# Mutating a minibinder against a BadM/Rrf2 regulator

The target is a BadM/Rrf2 family transcriptional regulator from Bacillota.

Target sequence: MRLNQATDYAFRAVLYLAQLPTGEVVEAQAIATQECIPIRFLLKILRLLTKAGIVDSYRGVGGGYALARPPVEITLLDVLVAVGGTLQINRCLVDAEFCSKQGPSHCPVHRALGSIQETLIQEFKRYNFAQLAGNLPGSRKKQPGPYGRELPHTGAK

Starting minibinder: SYLEYGYENYLRLKAAKTEAEARAIYEAFLAGVGAYSEEEQRKLKPQMEQILRYFIKKIREAQ

Modelled complex:
Amino acid sequence: MRLNQATDYAFRAVLYLAQLPTGEVVEAQAIATQECIPIRFLLKILRLLTKAGIVDSYRGVGGGYALARPPVEITLLDVLVAVGGTLQINRCLVDAEFCSKQGPSHCPVHRALGSIQETLIQEFKRYNFAQLAGNLPGSRKKQPGPYGRELPHTGAK
Amino acid sequence: SYLEYGYENYLRLKAAKTEAEARAIYEAFLAGVGAYSEEEQRKLKPQMEQILRYFIKKIREAQ
Repeated sequence: MRLNQATDYAFRAVLYLAQLPTGEVVEAQAIATQECIPIRFLLKILRLLTKAGIVDSYRGVGGGYALARPPVEITLLDVLVAVGGTLQINRCLVDAEFCSKQGPSHCPVHRALGSIQETLIQEFKRYNFAQLAGNLPGSRKKQPGPYGRELPHTGAK
Repeated sequence: SYLEYGYENYLRLKAAKTEAEARAIYEAFLAGVGAYSEEEQRKLKPQMEQILRYFIKKIREAQ
């Protein structure tokens, strides 16, 4: 299985858009700056996401990009596929000649790997960008954590 | 939680076959959302309205 750099950047870009107020349109440069993505690479990714119906592009002054679907209707798998990512865990699943013994239908290892790959596909479908965004419009909030937690009073019993 | 309430209503909207069904589901959502804080309502209502519009569009396109 290989998740390329385009997939990583696409996940960041879509998550950023999913965290904005519903329907907000933003310029590519704002996404690139906030998510630390090279602008030329981001523009390629946005074209792929637009072709897949995940984002919409808007021309003119005040133009940019917005999600084309509600975040709950966009899965990790949708984004992965849109940018040409794959979930193939080995060559035997895509190239029968690579399996030197028999055709794929006769190999128990090939069948097991096919089942594992299907499980990965199903896991990528389980996560949508509403879940990943915490279903919270607007800016990101600082998460309270163990490091930043105030210590209780020693006499609090 | 309000997130679970939203997700359950999203699933109902996704299953709707007609605009009338979708709008009735949205009205039921509005009737129940008052149980949550003002901040939770402010976060949830715009998303559910977007979801409603999306599925109404899909229903119209399928006709």

All structures and binding effects described here are computed, and none has been measured.

## The edges of the interface

In round 1, K43E with F55L leaves the binder much weaker in prediction, so the starting design remains the incumbent. On binder helix 3, Lys43 grazes the target's Pro137 and Phe55 rests against its Glu73. With the charge reversed and the ring gone, the binder cannot be placed reliably. Either mutation could be responsible.

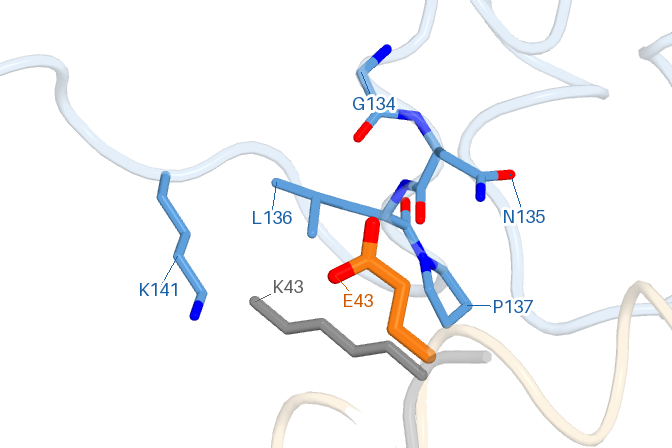
K43E overlaid on the earlier pose, with the old side chain gray, the new one orange, and target residues including Asn135 and Pro137 blue. In every panel, a dashed line is a polar contact in that particular model; the text goes by what most predictions agree on, which may be fewer bonds.

Round 2 tests L3Q on helix 1: predicted binding improves, giving a new incumbent. Leu3 only brushes the target's Gly134 and Asn135, whereas Gln3 hydrogen-bonds to the backbone of both and lies against Asn135. A loop's exposed backbone offers polar partners that an amide can use and leucine cannot, which probably explains the gain.

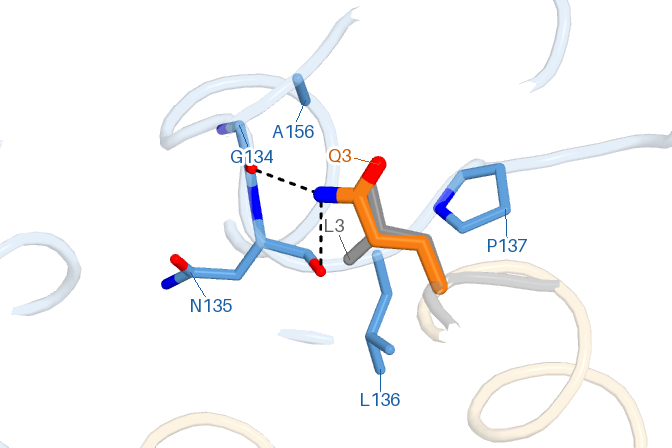
L3Q by the target's Gly134 and Asn135, with the old binder overlaid on the new pose.

In round 3, the E4T and F55Y changes badly hurt predicted binding and are dropped. Thr4 skims the target's Pro137 just as Glu4 does. Tyr55 hydrogen-bonds to the target's Glu73, but the binder's Lys14 loses its salt bridge to that residue. The hydroxyl may compete for the carboxylate, though the two mutations cannot be separated.

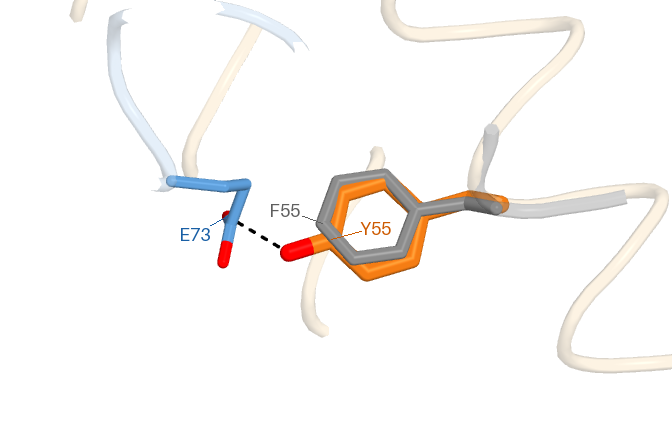
F55Y beside the target's Glu73.

Round 4's Q47E leaves the binder weaker in the model, and the incumbent stands. Both side chains lie against the target's Asn135, while the binder's Gln3 trades its packing there for Pro137. These small differences offer no clear explanation.

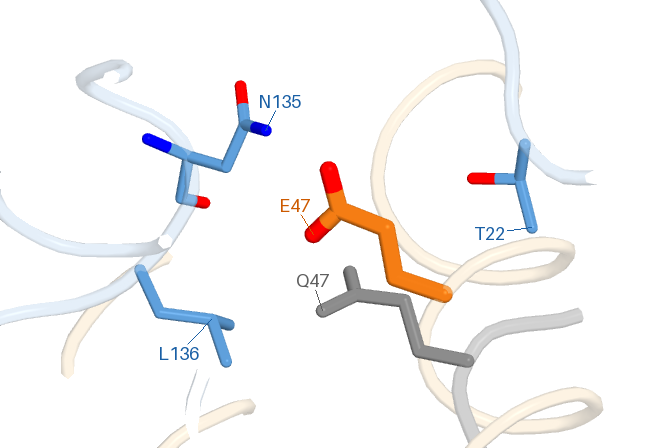
Q47E near the target's Thr22, Asn135 and Leu136.

## The target's Ala68 to Glu73 loop

Round 5 brings Y10K: predicted binding worsens sharply, and the mutation is discarded. The binder's Tyr10 covers the target's Val72 and Glu73 and hydrogen-bonds to the latter. Lysine might pair with a glutamate, yet no dependable binding arrangement emerges. The broad ring seems to supply something a flexible, charged chain cannot.

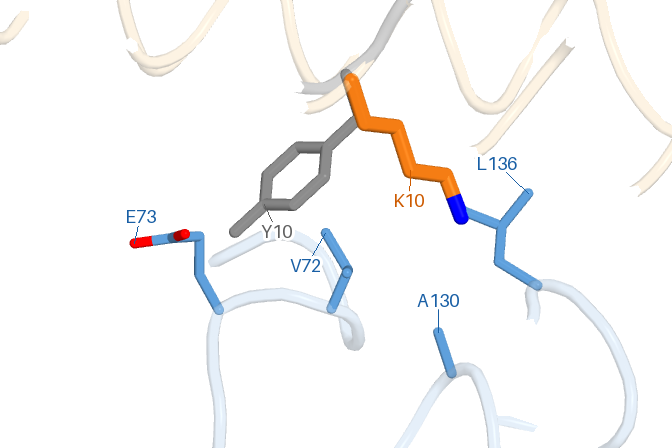
Y10K overlaid on the earlier pose, near the target's Val72 and Glu73.

In round 6, Y10H with I51F greatly hurts modelled binding, so neither is kept. Histidine shortens the side chain that reaches the target's Val72 and Glu73, while phenylalanine enlarges Ile51, which sits against Pro70 and Val72. The binder's placement becomes uncertain, perhaps through lost reach, crowding or both.

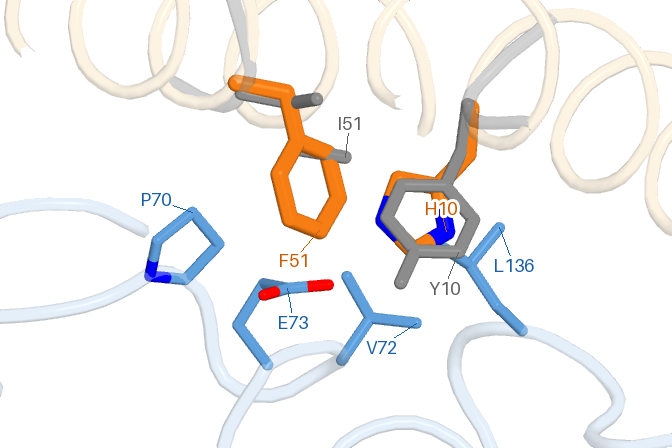
Y10H and I51F overlaid on the earlier pose, by the target's Pro70, Val72 and Glu73.

Round 7's V33I and Q50F leave a stronger predicted binder, which becomes the incumbent. Position 33, on helix 2, makes no lasting target contact with either side chain. Gln50 touches the target's Thr22 and Pro70, and Phe50 adds Ala68 and Arg69, although Gln3 stops packing against Asn135. A ring spread across this loop is a plausible source of the gain, but V33I may contribute.

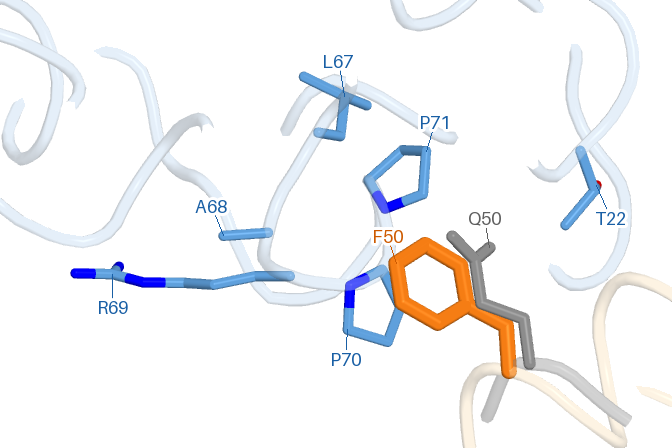
Q50F against the target's Thr22, Ala68, Arg69 and Pro70.

Round 8 pairs I51W with Y54I: predicted binding worsens greatly, and both are rejected. In the incumbent, Ile51 touches the target's Pro70 and Pro137, and Tyr54 spans Arg69, Pro70 and Glu73. Adding bulk at one position while removing the ring at the other leaves no trustworthy model of the complex.

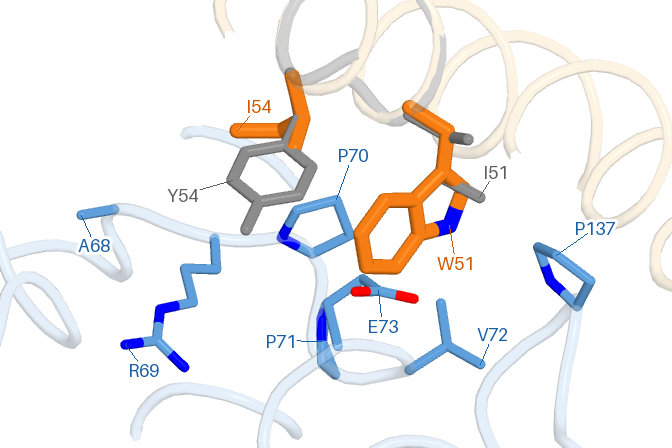
I51W and Y54I overlaid on the earlier pose, around the target's Arg69, Pro70 and Glu73.

In round 9, the E39V and Y54L changes hurt predicted binding and are not retained. Position 39 has no consistent target partner before or after. The binder docks differently, with Leu54 against the target's Gln122 and Lys125, away from the loop Tyr54 covers. Together with round 8, this suggests that the ring helps hold the binder in place.

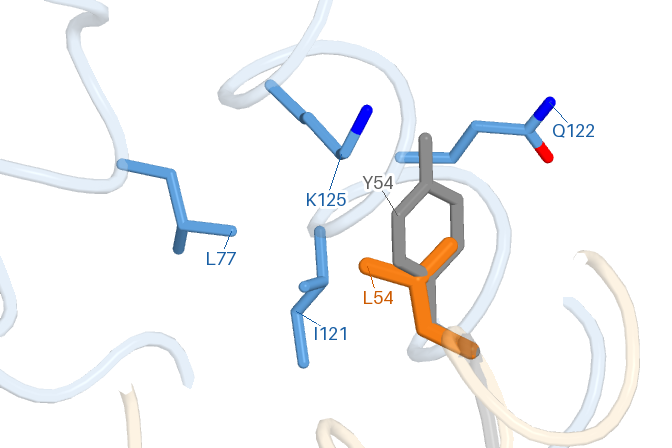
Y54L near the target's Gln122 and Lys125, with the old binder overlaid on the new pose.

## The target's C-terminal stretch and neighboring surfaces

Round 10's K43H and M48D leave the binder far weaker by prediction, so the incumbent stays. Lys43 grazes the target's Lys157 and Met48 leans on Pro137. Neither replacement keeps a stable contact, and the binder moves. A short, charged aspartate is a poor partner for proline's nonpolar ring, though K43H may share the blame.

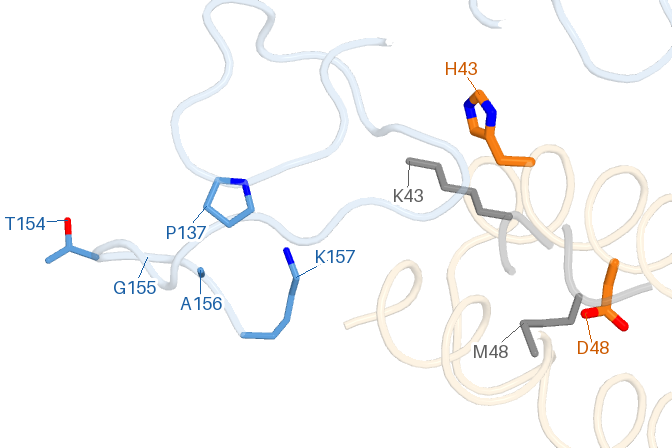
K43H and M48D near the target's Pro137 and Lys157.

Round 11 combines K43I and P46A: modelled binding worsens, and the pair is set aside. Ile43 loses the faint contact with the target's Lys157, while Ala46 touches Thr22 as Pro46 does. The contacts say little about why.

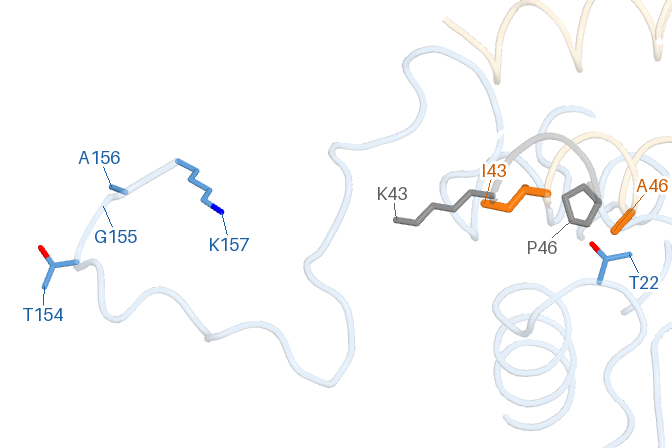
K43I and P46A with the target's Thr22 and Lys157.

In round 12, Y2E with Q3I hurts predicted binding and goes no further. The incumbent's Tyr2 and Gln3 both rest on the target's Leu136. Glu2 merely brushes Gly138, and Ile3 lies against Gly138 and Ser139. Leaving Leu136 may be the cost, and isoleucine, like the original leucine, has no side-chain group for hydrogen bonding.

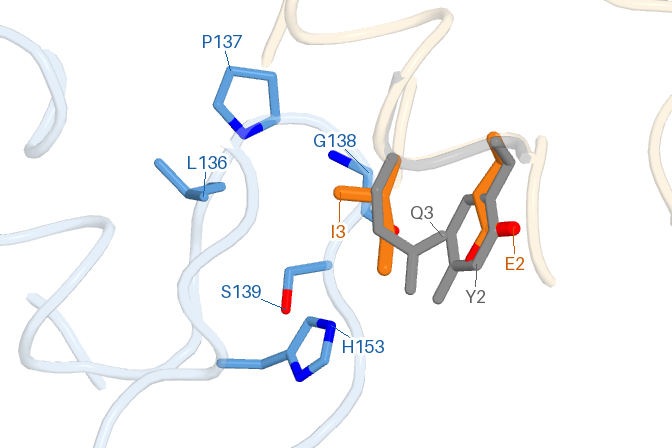
Y2E and Q3I along the target's Leu136 to Ser139.

Round 13's K14Q leaves a weaker binder in prediction and is discarded. Lys14 forms a salt bridge with the target's Glu73, whereas neutral Gln14 hydrogen-bonds to its Lys125 in a different docking arrangement. The charge pair probably helps set the binder's position.

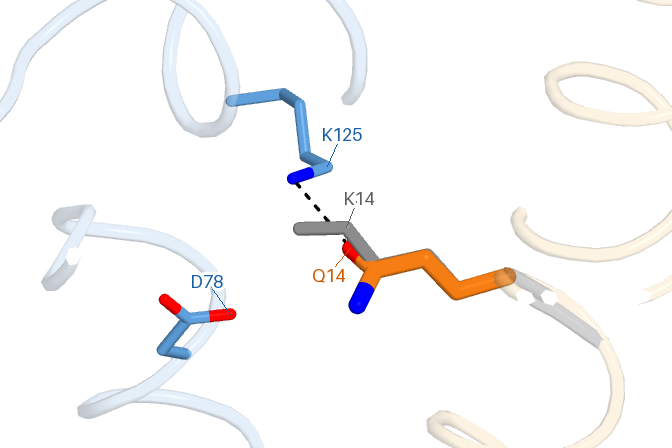
K14Q near the target's Asp78 and Lys125, with the old binder overlaid on the new pose.

Round 14 joins L13I and Q47E: predicted binding improves, and this design takes over as incumbent. Neither Leu13 nor Ile13 holds a target contact. Gln47 rests on the target's Leu136 and hydrogen-bonds to its backbone, while Glu47 only skims Thr22. The binder resettles, and Gln3 gains a hydrogen bond to the Gly134 backbone and packing against Asn135 and Pro137. Q47E alone loses in round 4, so the gain may depend on L13I or on the mutations adopted in round 7.

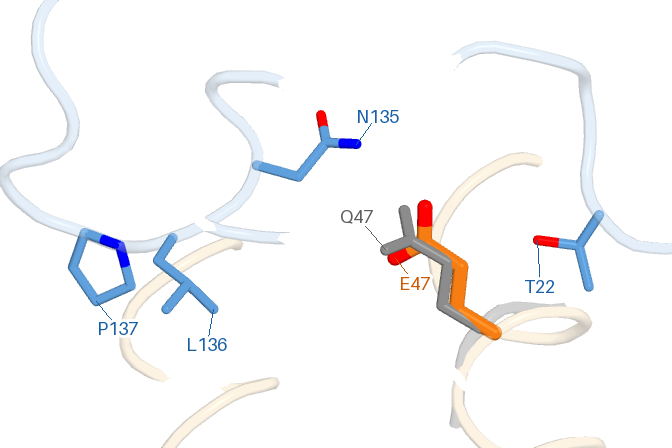
Q47E near the target's Thr22, Asn135, Leu136 and Pro137.

## The binder's aromatic contacts

In round 15, the Y7K change severely hurts predicted binding and is rejected. Tyr7 lies across the target's Leu136 and Pro137, but Lys7 finds no lasting partner. The binder shifts, and Gln3 loses its contacts with Gly134, Asn135 and Leu136. The ring apparently suits this nonpolar patch and keeps Gln3 within reach of the loop.

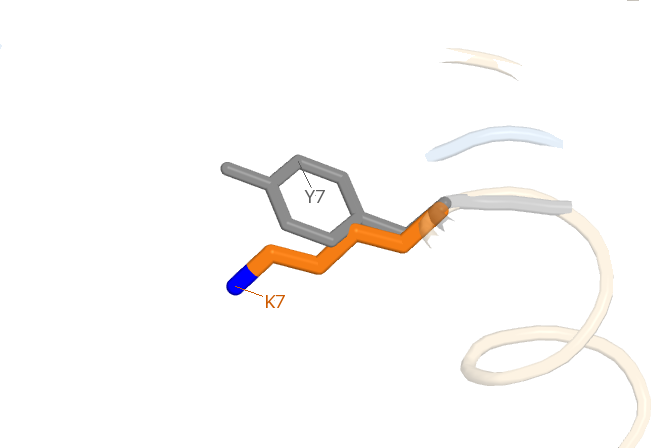
Y7K with the old binder overlaid on the new pose, where no target residue is close enough to draw.

Round 16's F50M leaves a binder predicted to be about equally good, so the incumbent keeps Phe50. Met50 preserves the contacts with the target's Thr22, Ala68, Arg69 and Pro70 and adds Leu67. Nonpolar coverage seems to matter more here than aromaticity.

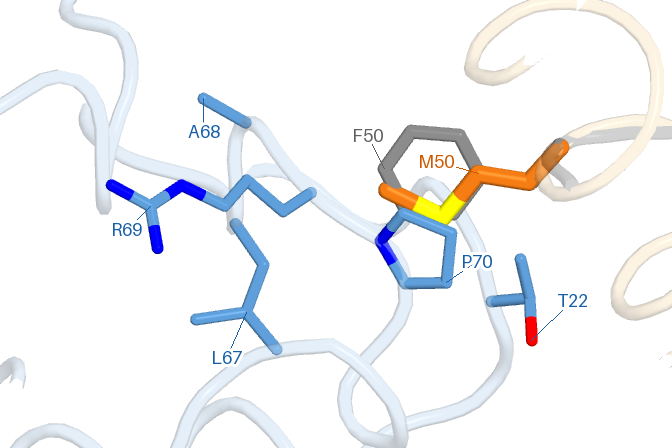
F50M against the target's Thr22 and Leu67 to Pro70.

## The interface as a whole

The best design comes from round 14 and carries L3Q, L13I, V33I, Q47E and Q50F. It is predicted to bind far better than the starting design, and its interface is modelled with confidence.

Final minibinder: SYQEYGYENYLRIKAAKTEAEARAIYEAFLAGIGAYSEEEQRKLKPEMEFILRYFIKKIREAQ

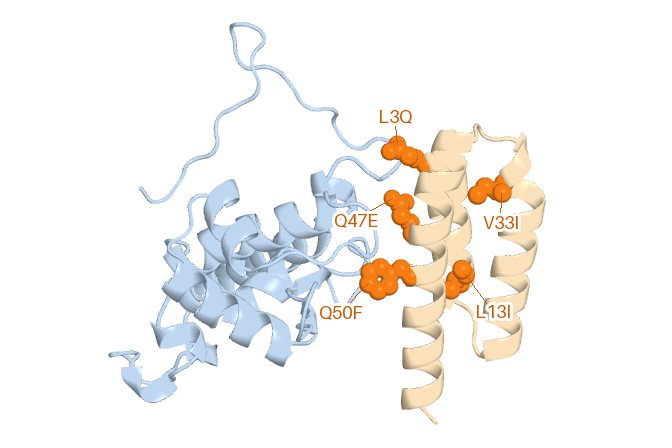
The final complex, with the target pale blue, the binder pale orange, and side chains that differ from the start as orange spheres.

The predictions favor a binder that grips two target loops. At Ala68 to Glu73, they favor Tyr10 over Val72 and Glu73, a positive Lys14 paired with Glu73, and a large nonpolar residue at position 50, phenylalanine or methionine, that also reaches Thr22. Ile51, Tyr54 and Phe55 complete this face, although their replacements are tested only alongside other mutations.

At the target's Gly134 to Pro137, they favor Tyr7 against the nonpolar side chains and a glutamine at position 3 that can hydrogen-bond to the backbone. Lys43, which hydrogen-bonds to Asn135 in the final model, is retained, while the value of Glu47 depends on context.

The predictions argue against replacing Tyr7 or Tyr10 with lysine and against neutralizing Lys14. More tentatively, they discourage enlarging Ile51, removing the ring at position 54, putting an acid at position 48, or adding a hydrogen bond to Glu73 at the expense of its salt bridge.